# Side-chain requirements of a nanobody against a BIG2 domain-containing protein

A surface of β-strands rich in serine and threonine gives a binder little hydrophobic area to bury, and each polar group it covers needs a replacement for the water it loses. This site on a BIG2 domain-containing protein from Lactobacillaceae poses that problem, with several charged residues in the adjoining loops.

Target sequence: MPITNEPLGPVHTTVKLVTPVKDLGDQIPKYLIEDPDATEATQTRYNSLQEVGDDFDPDSLVYLHAQAVFGGPNPPEAILVVKAVAENSFVSPTSINVDQSSVTGTVGGTTKVTTTVLPATATDKSVSAVSGDTKVASVSPNGDGSFTIAFKSAGNSTITFQTGVNDEITTTTHVSVAAAVTKVTGVKLDKTTLSGKVGGNDQLTANVQPSGATNQGVLFSSSDDTVAAVDNTGKVTYVKAGTAVITATTEDGGFTATSNVTVSA

Starting nanobody: QVQLQESGGGLVQAGGSLRLSCAASGFTFSFSQMGWYRQAPGKEREFVAAILNRGRTVYADSVKGRFTISRDNAKNTVYLQMNSLKPEDTAVYYCAALAIIDSLAYDYWGQGTQVTVSS

All structures and binding effects described here are computed rather than measured. Each mutant is made from the current lead, the best design at that point, and compared with it. Numbering is sequential along each chain and follows no antibody scheme.

## CDR contacts with the strands and the aspartate loop

The mutation A105→I enlarges a CDR3 residue that only grazes target V245 and T258. According to the structural model, it greatly decreases binding. The mutant cannot be placed reliably on the target, possibly because the branched side chain needs more room than the strands allow.

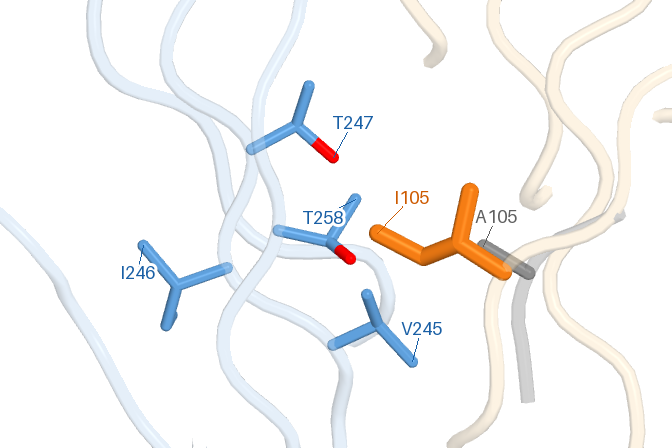
A105→I is laid onto the earlier pose, with the old side chain gray, the new one orange and target V245, I246, T247 and T258 blue. Throughout, dashed lines are the polar contacts of just the one model drawn; the text counts only contacts that most of the models share.

In CDR2, R54→N replaces an arginine that lies against target D225 and forms a salt bridge with it. When this mutation is introduced into the current lead, predicted binding is sharply weakened. No dependable complex emerges, and the short amide may be unable to reach the aspartate.

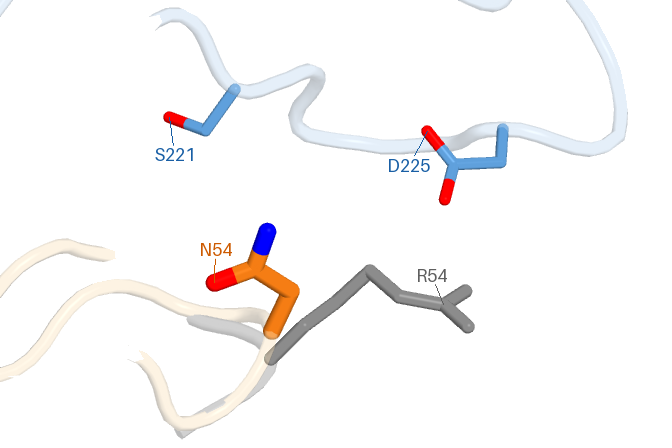
R54→N is overlaid on the earlier pose beside target S221 and D225.

I100→E puts a carboxylate where CDR3 rests against target V245. The binder with this mutation is predicted to underperform the current lead by a wide margin. Its position on the target is uncertain, but glutamate would plausibly lose a nonpolar contact and pay to shed water beside the valine.

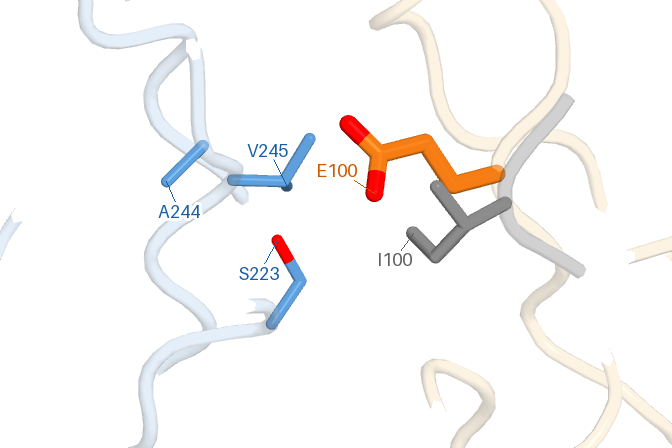
I100→E is superimposed on the earlier pose near target S223, A244 and V245.

Q33→T shortens the CDR1 residue that hydrogen-bonds to target T249. Per the model, it probably lowers affinity substantially. No clear binding mode is found, perhaps because threonine, although polar, cannot span the same distance as glutamine.

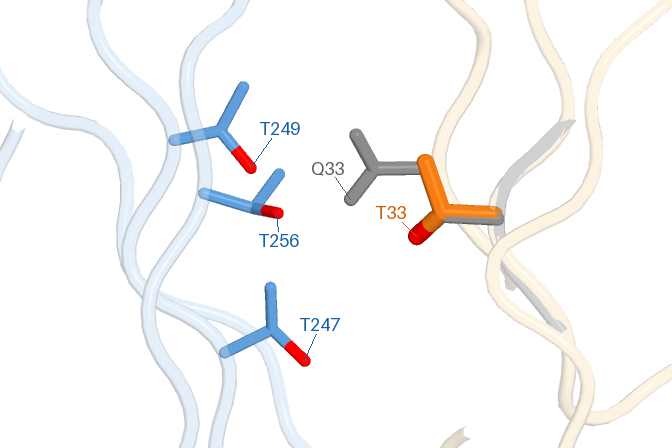
Q33→T is set in the earlier pose with target T247, T249 and T256.

A105→N brings a polar amide to the light CDR3 contact with target V245 and T258. Upon this mutation, the complex is expected to form far less readily. The prediction leaves the new contacts unresolved; like isoleucine, asparagine may simply be too large.

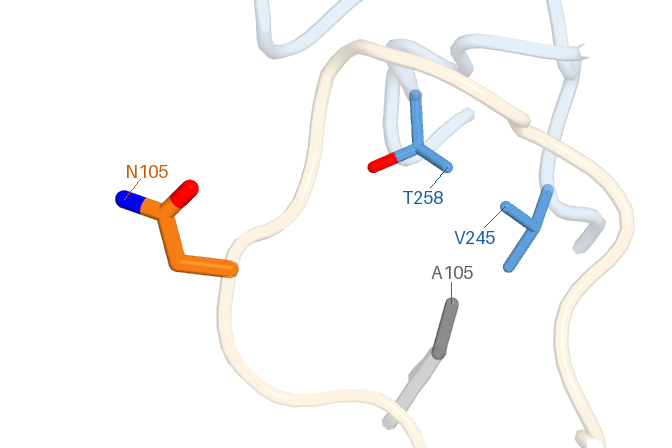
A105→N is laid onto the earlier pose opposite target V245 and T258.

A105→S adds only a hydroxyl to the same alanine beside target V245 and T258. In short, the prediction is much worse binding, again without a trustworthy placement. Alanine's slight contacts do not explain so large an effect, although the three substitutions together suggest a tight space that accepts neither bulk nor a buried polar group.

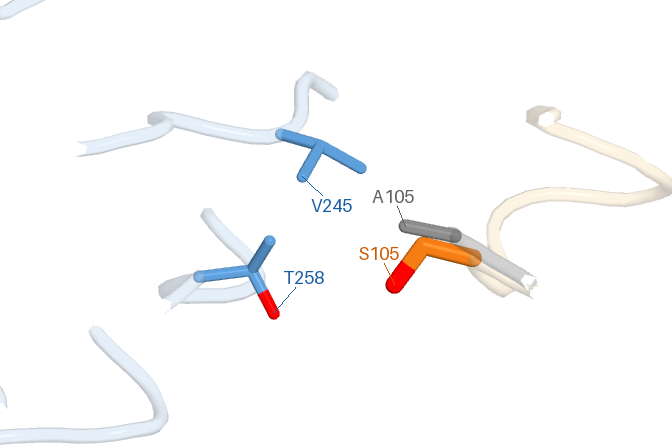
A105→S appears in the earlier pose with target V245 and T258.

## CDR2 around target L219

R56→V places a compact hydrophobic residue where an arginine lies against target L219. According to the structural model, it strongly decreases binding. The mutant has no well-defined orientation on the target. Arginine's long aliphatic stem probably reaches the leucine in a way that valine cannot.

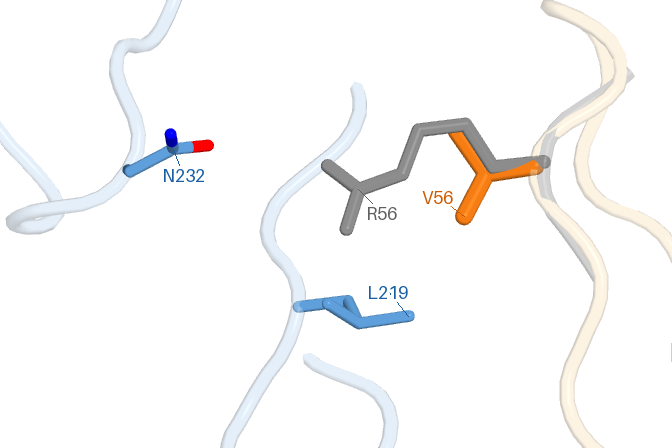
R56→V is overlaid on the earlier pose near target L219 and N232.

L52→I substitutes an isomer for the leucine that contacts target L219 and S221. When it enters the current lead, modelled binding is severely weakened, and no reliable contacts can be assigned. Size and hydrophobicity hardly change, so moving the branch closer to the backbone likely spoils the fit or the loop's shape.

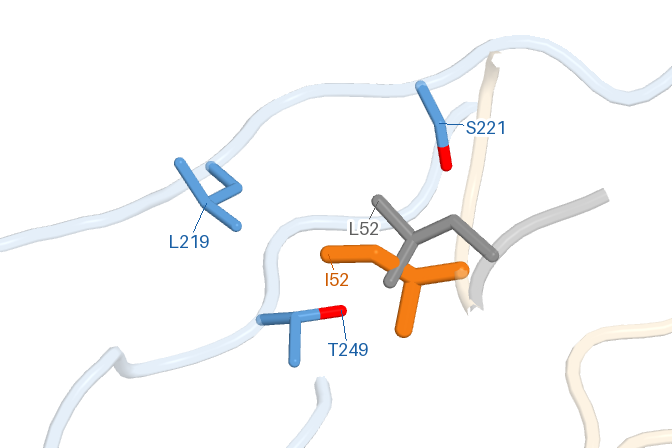
L52→I is superimposed on the earlier pose with target L219, S221 and T249.

## CDR1 beside target S223

F31→K exchanges an aromatic ring that rests on target S223 for a flexible, positively charged side chain. The binder with this mutation is predicted to outbind the current lead by a wide margin. K31 keeps the contact with target S223 and adds a salt bridge to target D224, while binder I100 now also touches S223. The likely reason is that lysine's stem still covers the serine while its charge complements the acidic loop. This mutant replaces the starting design as the current lead.

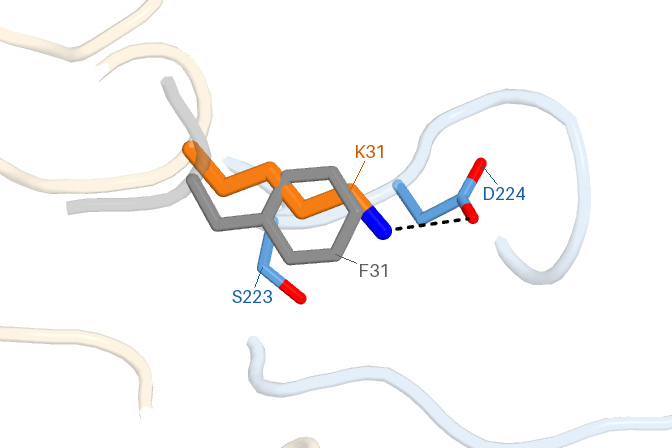
F31→K is shown with target S223 and D224.

## CDR2 beside target E251

V58→R introduces a long, basic side chain where valine sits against target E251. Per the model, it probably lowers affinity a great deal. The complex is too uncertain to show any salt bridge. Arginine may crowd a space suited to valine, which suggests that a nearby acid is not enough to make a positive charge useful.

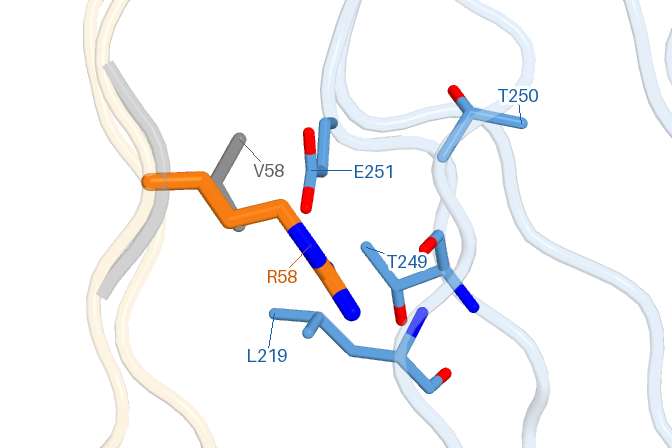
V58→R is laid onto the earlier pose among target L219, T249, T250 and E251.

## The target's S222–D225 segment and the adjacent strand

N53→L removes the CDR2 amide that hydrogen-bonds to the backbone of target S222. Upon this mutation, the modelled complex forms far less readily, and no credible arrangement is obtained. Leucine's side chain cannot make the bond and may leave a target backbone group covered but unpaired.

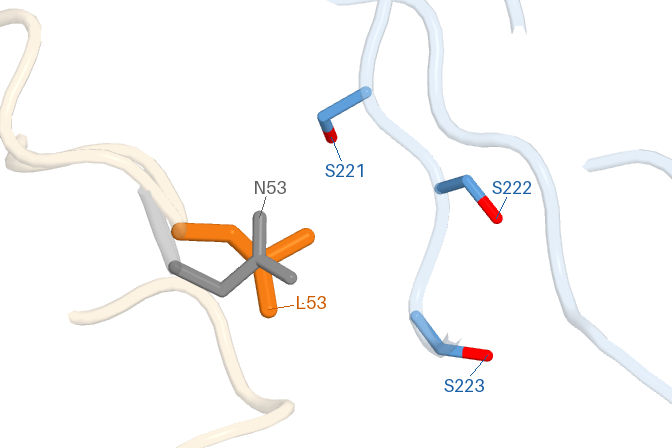
N53→L is set in the earlier pose alongside target S221, S222 and S223.

I100→M alters the CDR3 residue that contacts both target S223 and V245 in the current lead. In brief, much worse binding is predicted, and the interface is left undefined. Taken with the glutamate mutant, this suggests that the position depends on isoleucine's compact, branched shape as well as its nonpolar character.

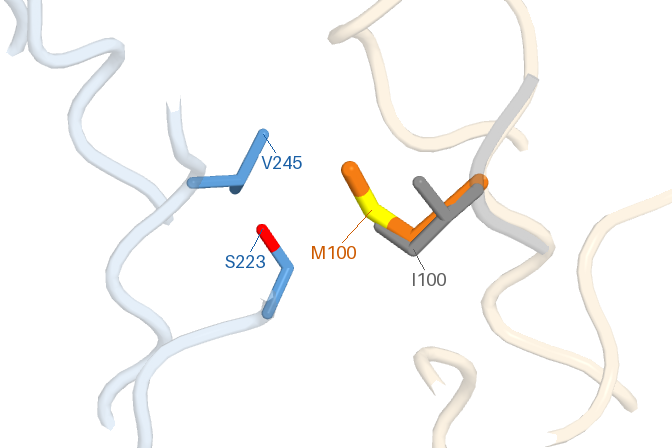
I100→M is overlaid on the earlier pose with target S223 and V245.

N53→Y puts a phenol ring in place of the amide bonded to the backbone of target S222. According to the structural model, it greatly decreases binding, and the mutant's contacts cannot be trusted. Tyrosine can donate a hydrogen bond, but its hydroxyl probably lies too far out. As with leucine, loss of the short link to the backbone is a plausible cause.

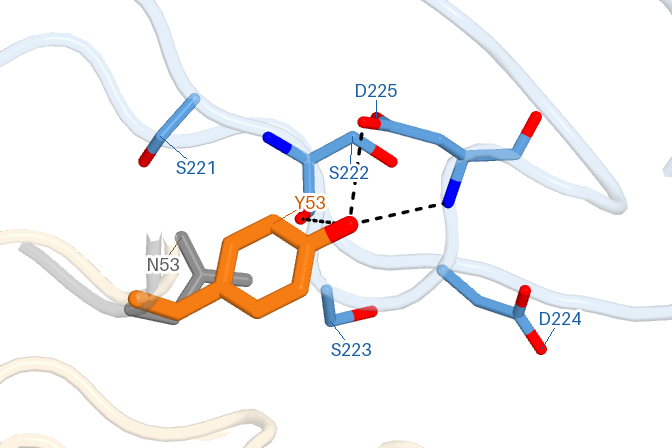
N53→Y is shown near target S221, S222, S223, D224 and D225.

Q33→R lengthens and charges the CDR1 residue that hydrogen-bonds to target T249. When it is introduced into the current lead, computed binding is much weaker. The prediction settles on no reliable geometry. Because both the shorter threonine and the longer arginine fare poorly, a neutral amide with glutamine's reach appears to suit this threonine-rich patch.

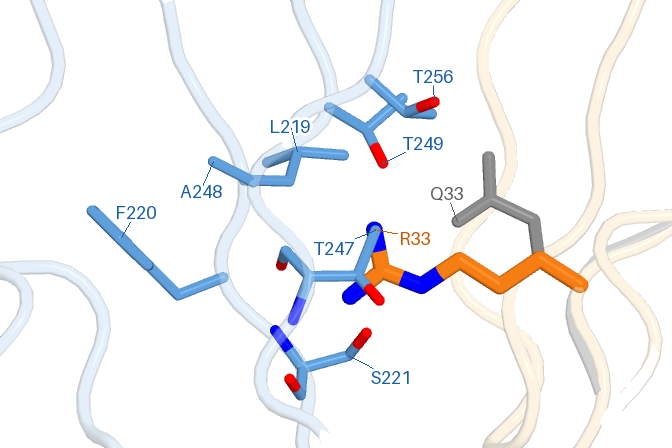
Q33→R is superimposed on the earlier pose, with target residues including L219, S221, T247, T249 and T256.

R54→H places an imidazole at the CDR2 position that forms a salt bridge with target D225. The binder with this mutation is predicted to outbind the current lead. H54 hydrogen-bonds to target D225 and lies against target S222. Elsewhere, binder D61 gains a salt bridge to target K183, and binder S103 settles against target T243. Histidine may succeed where asparagine does not because its ring both reaches the aspartate and covers the serine, although the asparagine mutant also lacks K31. The more distant gains could reflect a small shift of the whole nanobody. The mutation is retained.

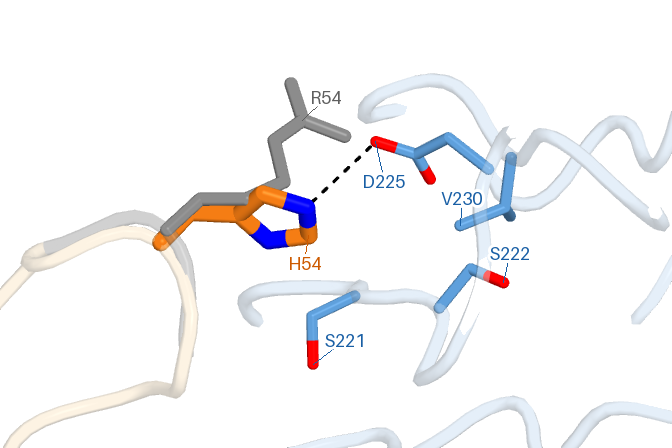
R54→H is shown with target S221, S222, D225 and V230.

## The interface as a whole

The best design overall is F31→K/R54→H. Its interface is modelled with confidence, and it is predicted to bind far better than the starting nanobody.

Final sequence: QVQLQESGGGLVQAGGSLRLSCAASGFTFSKSQMGWYRQAPGKEREFVAAILNHGRTVYADSVKGRFTISRDNAKNTVYLQMNSLKPEDTAVYYCAALAIIDSLAYDYWGQGTQVTVSS

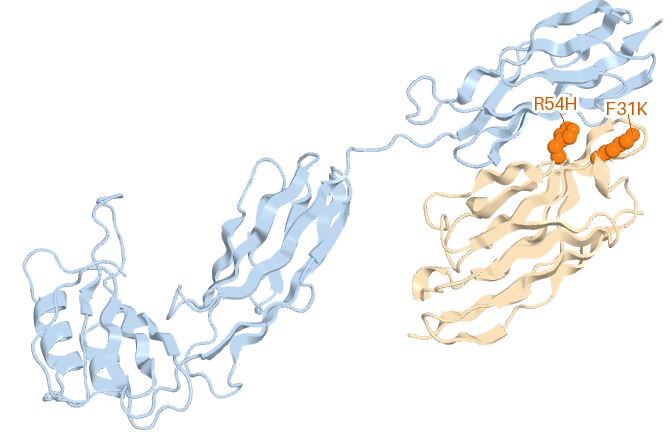
The whole final complex shows the target in pale blue, the binder in pale orange and the side chains of F31→K/R54→H as orange spheres.

Along the target's S222–D225 segment, the predictions favor well-placed polar partners: lysine at binder position 31 for target D224, histidine at 54 for target D225 and asparagine at 53 for the backbone of target S222.

Over the strands, they favor a close match of shape and length. Binder L52 and R56 cover target L219, with R56 also hydrogen-bonding to target N232. Binder Q33 reaches target T249, binder I100 covers target V245, and alanine is the preferred residue among those tried at 105. At the neighboring loop, the compact binder V58 sits against target E251. Binder F47, D61, L98 and S103 also make contacts, but their preferences are untested.

The predictions argue against enlarging binder positions 58 or 105, shortening 33 or 56, charging 33 or 100, using asparagine at 54 or giving up the amide at 53. They also disfavor apparently conservative hydrophobic exchanges at 52 and 100, where this target seems to need a particular side-chain shape.